Client: What is the target?

Consultant: It is a RidA family protein from unclassified Acidobacteriota, possibly one domain of it. The site spans several strands, neighboring loops and one face of a helix.

Client: The target sequence is: MAGGPITAPFSDAILVGNTLYLAGRIGIDPKTGKVPEKIEDEAKVLLDSEKEVLAQAGMTMDDLVYVQIACTDLSLFQKFNPIYASYFSTKDYPAREFIGAGSLLAGGHFELQAIAVKK

The starting minibinder, 67 residues long, is: SAGELMNFLAGMRERARRFLAARGIEAEFIVGPYATDNAFLAEKLAALLPTEEDREELRRIFRDPNN

How should I read the results?

Consultant: The structures and binding effects may be plausible, but all are computed, not measured. Each variant makes substitutions in the binder and is compared with the current lead, initially the starting design.

Client: What happens with Y34I and A35R?

Consultant: The variant scores far below the current lead. Binder loop residues Y34 and A35 both hydrogen-bond through their backbones to target D12, and Y34 also rests against target S49, E52 and V53. Losing the ring or crowding the loop could hurt, but no reliable pose emerges to show which.

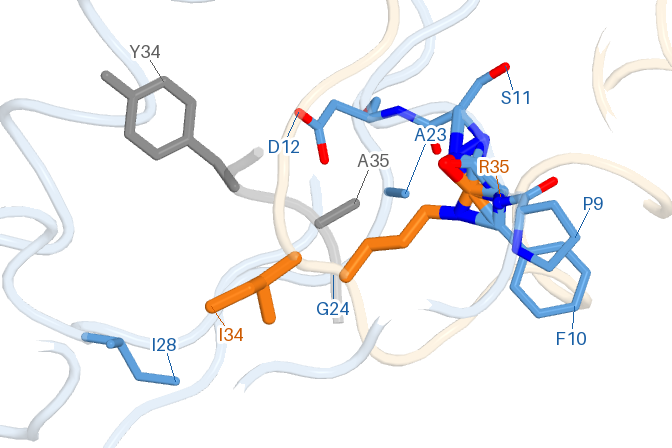
Y34I and A35R near target S11, D12 and G24, with old side chains gray, new ones orange and target residues blue. In every panel, a dashed line is a polar contact in that particular model; a bond that most other predictions lack is treated as absent in the text.

Client: And E28R with Y34E?

Consultant: This is expected to be a weaker binder. Binder E28 pairs its strand backbone with target L15, which arginine could also do. Glutamate at 34 would bring negative charge toward target D12 and E52, a plausible problem, though the pose is uncertain and the substitutions come together.

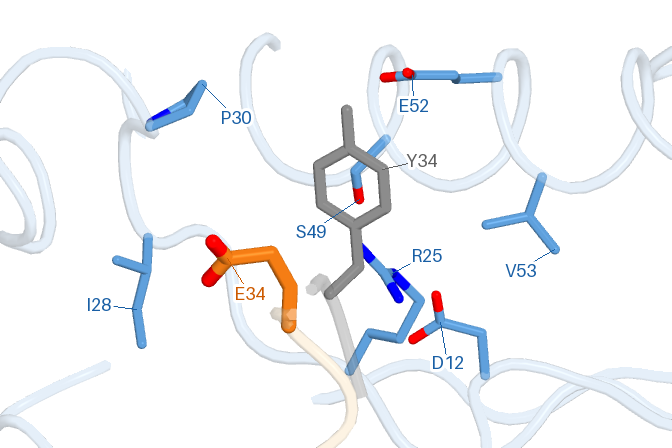
Y34E with target D12, S49, E52 and V53.

Client: How does A35P fare?

Consultant: It scores below the current lead. Binder A35 touches target D12 and forms a backbone hydrogen bond to it. Proline has no amide hydrogen and restricts the loop, so it may disrupt that arrangement. The model cannot place this variant with confidence.

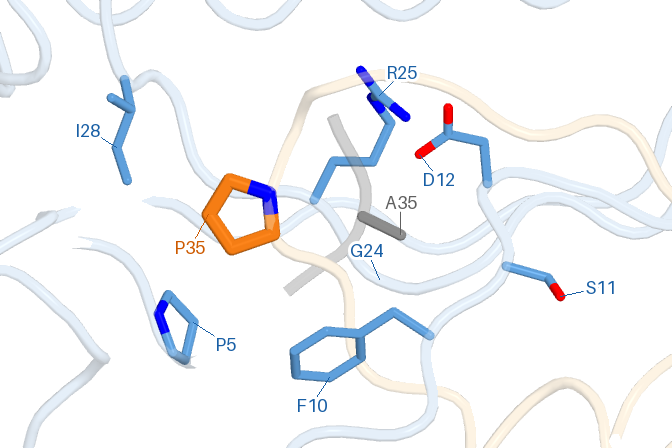
A35P near target S11, D12 and G24.

Client: What about V31N and F62I?

Consultant: A weaker binder is expected, with no settled pose. Binder V31, in the strand, only grazes target D12 and Q56, while F62, in the third helix, brushes target I14. Such light contacts explain little; these hydrophobic residues may support the binder's own fold.

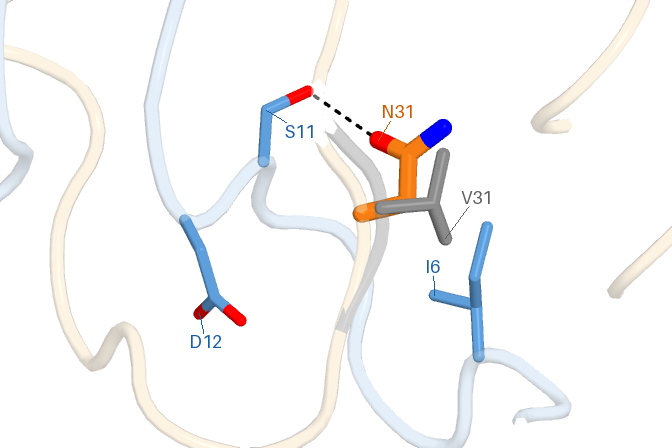
V31N with target I6, S11 and D12.

Client: What does L45G do?

Consultant: It scores far below the current lead. Binder L45, in the second helix, lies against target I14. Glycine removes that hydrophobic side chain and tends to loosen helices, either of which could explain why no dependable pose remains.

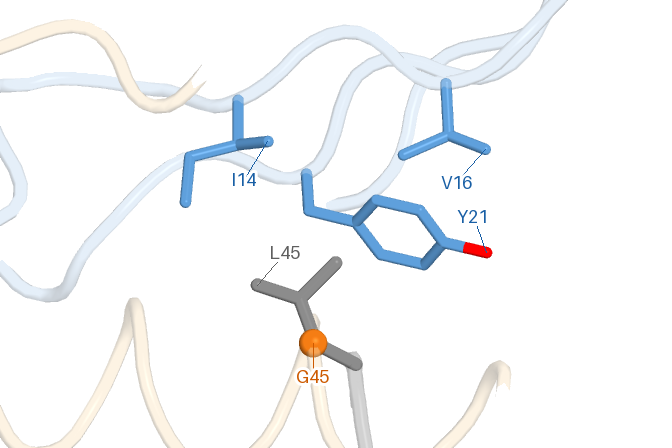
L45G laid onto the earlier design's pose, with target I14, V16 and Y21.

Client: And N38Q?

Consultant: This is expected to be a much stronger binder, and it becomes the current lead. In the binder's second helix, N38 touches target F10 and hydrogen-bonds to the backbone of target S11. Glutamine keeps the bond and nestles against S11 itself, while binder A35 loses its packing with target D12. The longer amide may reach the backbone more comfortably, though the contacts hardly account for so large a gain.

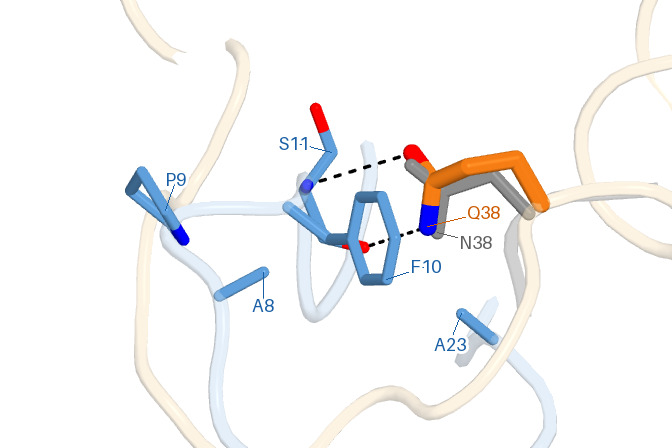
N38Q with target P9, F10 and S11.

Client: How about K44Q?

Consultant: It scores about level with the current lead and is not kept. Binder K44, in the second helix, lies along target Y21 and I115. Glutamine retains only Y21, while binder T36 gains a hydrogen bond to target E111. The positive charge seems dispensable.

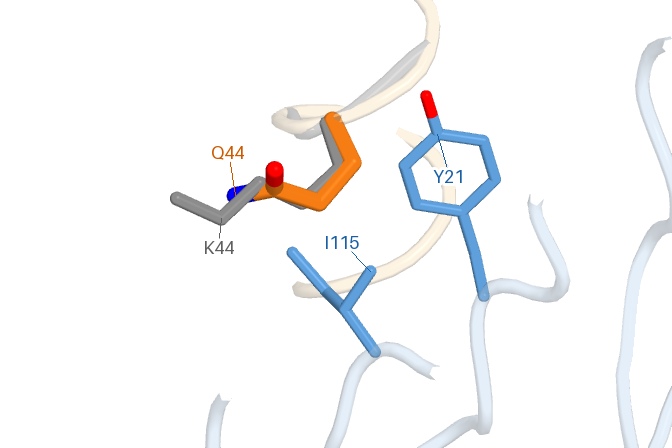
K44Q with target Y21 and I115.

Client: What comes of L45E?

Consultant: A much weaker binder is expected. In the current lead, binder L45 meets target I14 and Y21, a hydrophobic patch where a carboxylate would be costly to bury. The pose is unresolved, but glutamate and glycine both suggest that this position needs nonpolar bulk.

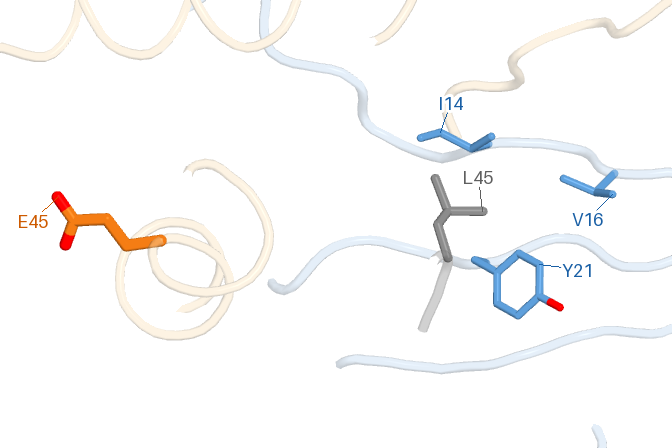
L45E laid onto the earlier design's pose, with target I14, V16 and Y21.

Client: What about I25V, F29L, D37S and K44Q?

Consultant: Together they score far below the current lead, without a trustworthy pose. Binder I25 and F29 cover target V16 and I14, and smaller side chains may leave gaps. D37S removes a negative charge near target E111, and K44Q is neutral alone. Lost hydrophobic coverage is a reasonable guess, but it is not isolated.

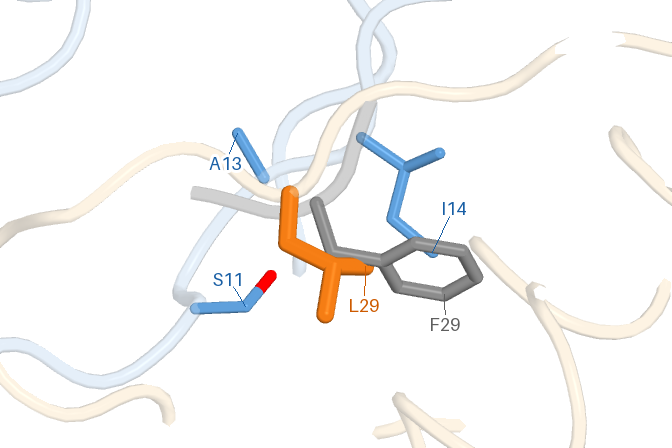
F29L with target S11, A13 and I14.

Client: And D37H?

Consultant: It scores below the current lead. Binder loop residue D37 sits near the like-charged target E111. Histidine hydrogen-bonds to E111, touches target L105 and pairs backbones with target G24, as aspartate does in the starting design. Binder Q38 loses its packing against target S11, but otherwise the contacts look favorable and leave the drop unexplained.

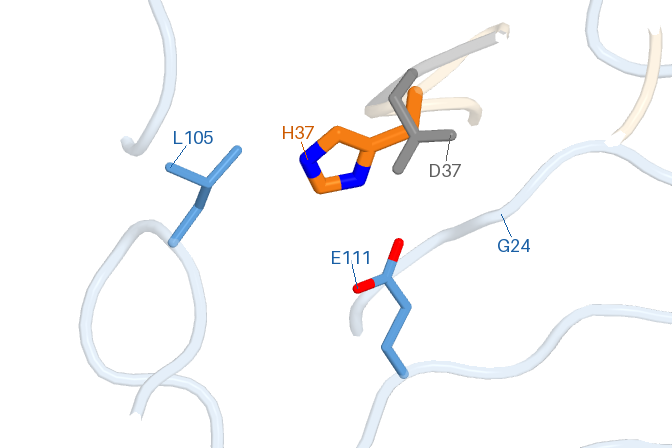
D37H with target G24, L105 and E111.

Client: How do M6E and E28R fare?

Consultant: The pair is expected to give a stronger binder, and this becomes the current lead. In the binder's first helix, either residue at 6 touches target P9. R28 keeps the backbone pairing with target L15, adds side-chain contact with it and hydrogen-bonds to the backbone of target Q56. That points toward R28, although this variant cannot divide the credit.

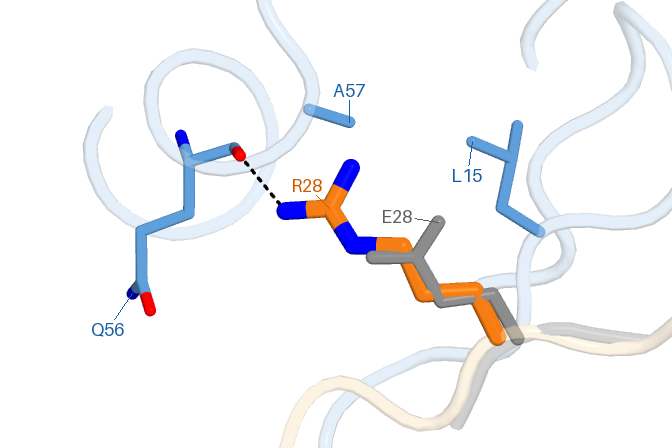
E28R with target L15, Q56 and A57.

Client: What about N7R, F8K, A39G and K44Q?

Consultant: The variant scores above the current lead and replaces it. Binder positions 7 and 8, in the first helix, and 39, in the second, make no lasting target contact before or after. Q44 keeps target Y21 and gives up I115, while binder L45 regains contact with Y21. Since K44Q alone changes little, the gain may be indirect, and no single substitution earns the credit.

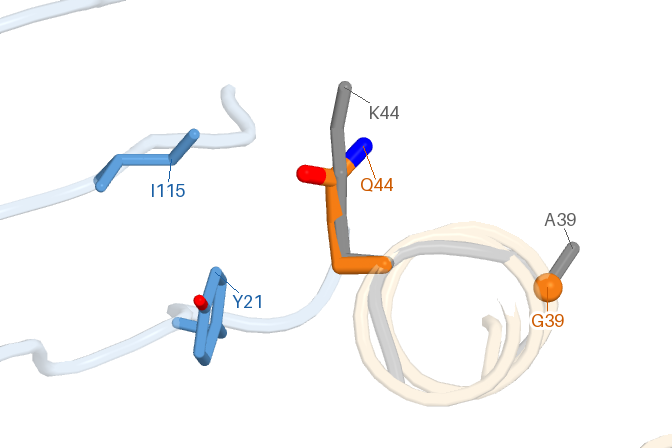
K44Q and A39G with target Y21 and I115.

Client: And L9T, F29N, P33K and A35L?

Consultant: These score far below the current lead, and the binder's placement becomes uncertain. Binder L9 covers target P9 and F10, and F29 covers target I14; both become smaller and polar. Meanwhile, the binder loop changes at P33, which skims target A8 and D12, and at A35, which bonds to D12. Any of these could contribute.

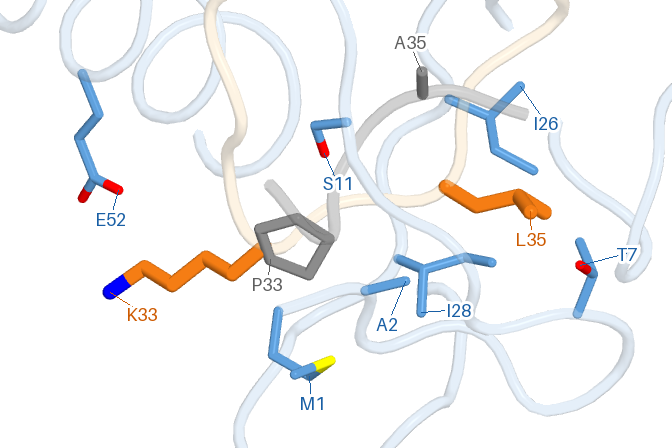
A35L and P33K near target S11, I26, I28 and E52.

Client: What happens with E6M and R28E?

Consultant: This reversal is expected to make a weaker binder. Binder M6 has only faint contact with target P9. E28 keeps the backbone pairing with target L15 but loses the side-chain contact and the bond to target Q56. The E6 and R28 pair is thus favored again, and it stays.

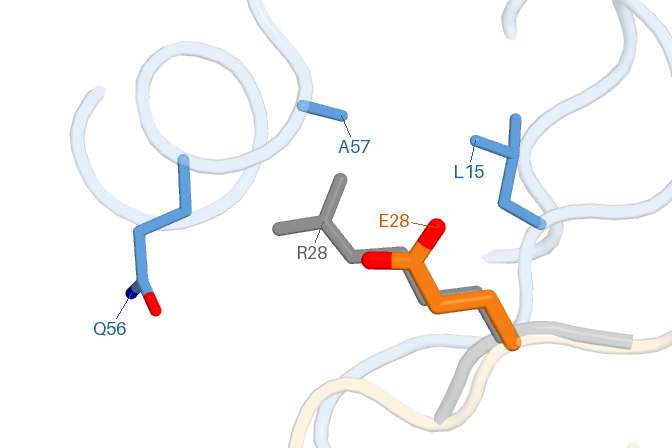
R28E with target L15, Q56 and A57.

Client: How about R13F?

Consultant: It scores far below the current lead. From the binder's first helix, R13 hydrogen-bonds to the backbone of target P9. Phenylalanine settles against target F10 and S11 but cannot donate that bond. The new packing appears to be a poor exchange for the polar anchor.

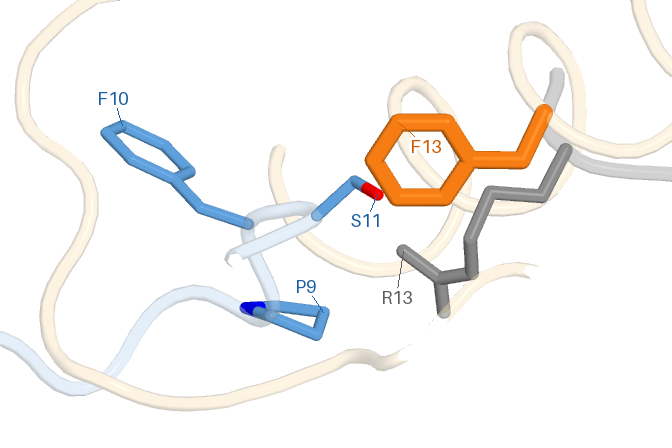
R13F with target P9, F10 and S11.

Client: And R28Q?

Consultant: It is expected to bind about as well as the current lead, which keeps R28. Binder Q28 preserves both the backbone pairing and the side-chain contact with target L15, but loses the bond to target Q56. That bond and the positive charge therefore seem optional. Contact with L15, shared by arginine and glutamine but not glutamate, may matter more.

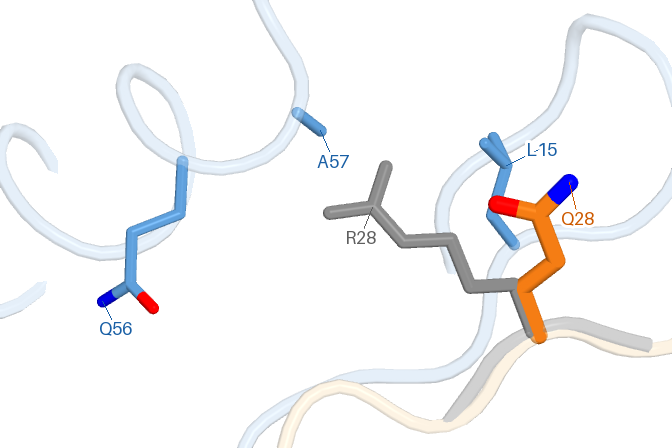
R28Q with target L15, Q56 and A57.

Client: What does F29H do?

Consultant: A much weaker binder is expected. Histidine still meets target I14 from the binder's strand, and binder Y34 gains contact with target I28. However, binder L9 loses target P9, and R28 loses its side-chain contacts with target L15 and Q56. The smaller, more polar ring probably suits I14 poorly and unsettles its surroundings.

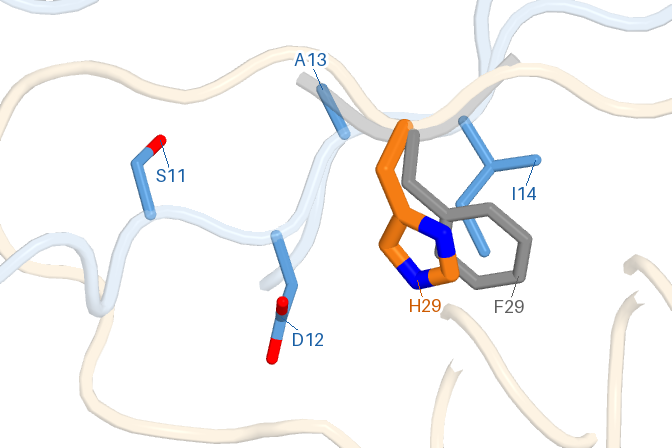
F29H with target D12, A13 and I14.

Client: What about R28P, I30L, Q38N and F62L?

Consultant: The variant scores far below the current lead and has no convincing pose. Proline at 28 could break the strand pairing with target L15. Binder I30 bonds to the backbones of target D12 and A13 and fits against A13, Q56 and A57, where leucine's shape may differ too much. Q38N undoes an earlier gain, and F62L shrinks a residue touching target I14. Their separate effects are unknown.

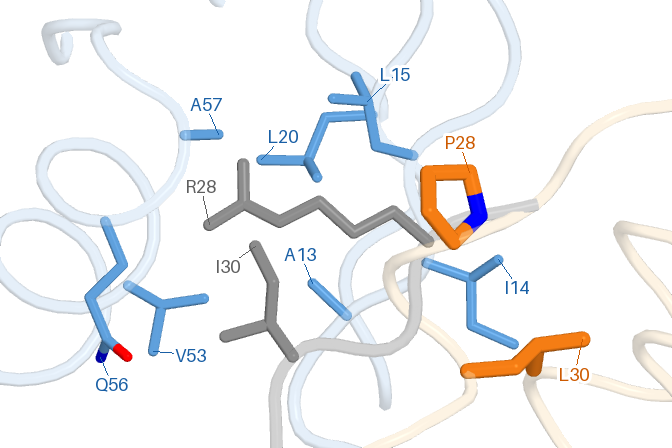
I30L and R28P laid onto the earlier design's pose, with target A13, L15, Q56 and A57.

Client: Which design is best overall?

Consultant: The one carrying M6E, N7R, F8K, E28R, N38Q, A39G and K44Q. It scores far above the start, and its interface is predicted with confidence. Its sequence is: SAGELERKLAGMRERARRFLAARGIEARFIVGPYATDQGFLAEQLAALLPTEEDREELRRIFRDPNN

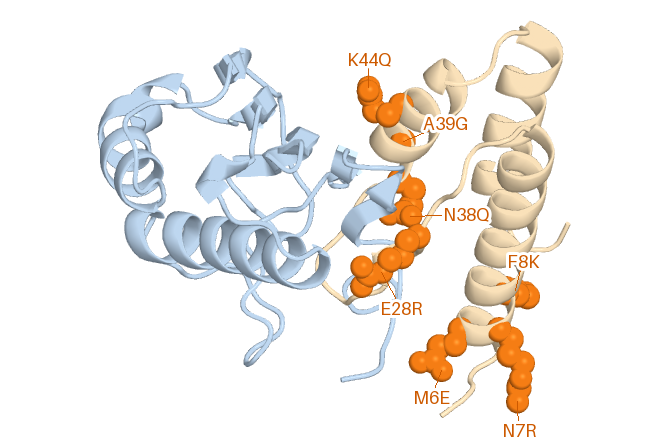
The whole final complex, with the target pale blue, the binder pale orange and side chains that differ from the start as orange spheres.

Client: What does this target want from a binder?

Consultant: The predictions favor a strand that pairs with target D12, A13 and L15 through binder positions 28 and 30, with arginine or glutamine at 28. They favor hydrophobic cover for target I14 and Y21, particularly from binder F29 and L45. Binder F40 and L41 extend that surface, though neither is varied.

At the target loop from P9 to S11, the predictions favor side chains that hydrogen-bond to the backbone: arginine at binder position 13 and glutamine at 38. They also favor keeping binder Y34 and A35 against target D12, although the evidence for Y34 comes only from combined substitutions. Position 44 accepts lysine or glutamine.

They disfavor glycine or glutamate at binder position 45, histidine at 29, phenylalanine at 13 and proline at 35. Histidine at 37 is also disfavored despite its extra contacts, so a busier modelled interface need not mean stronger predicted binding.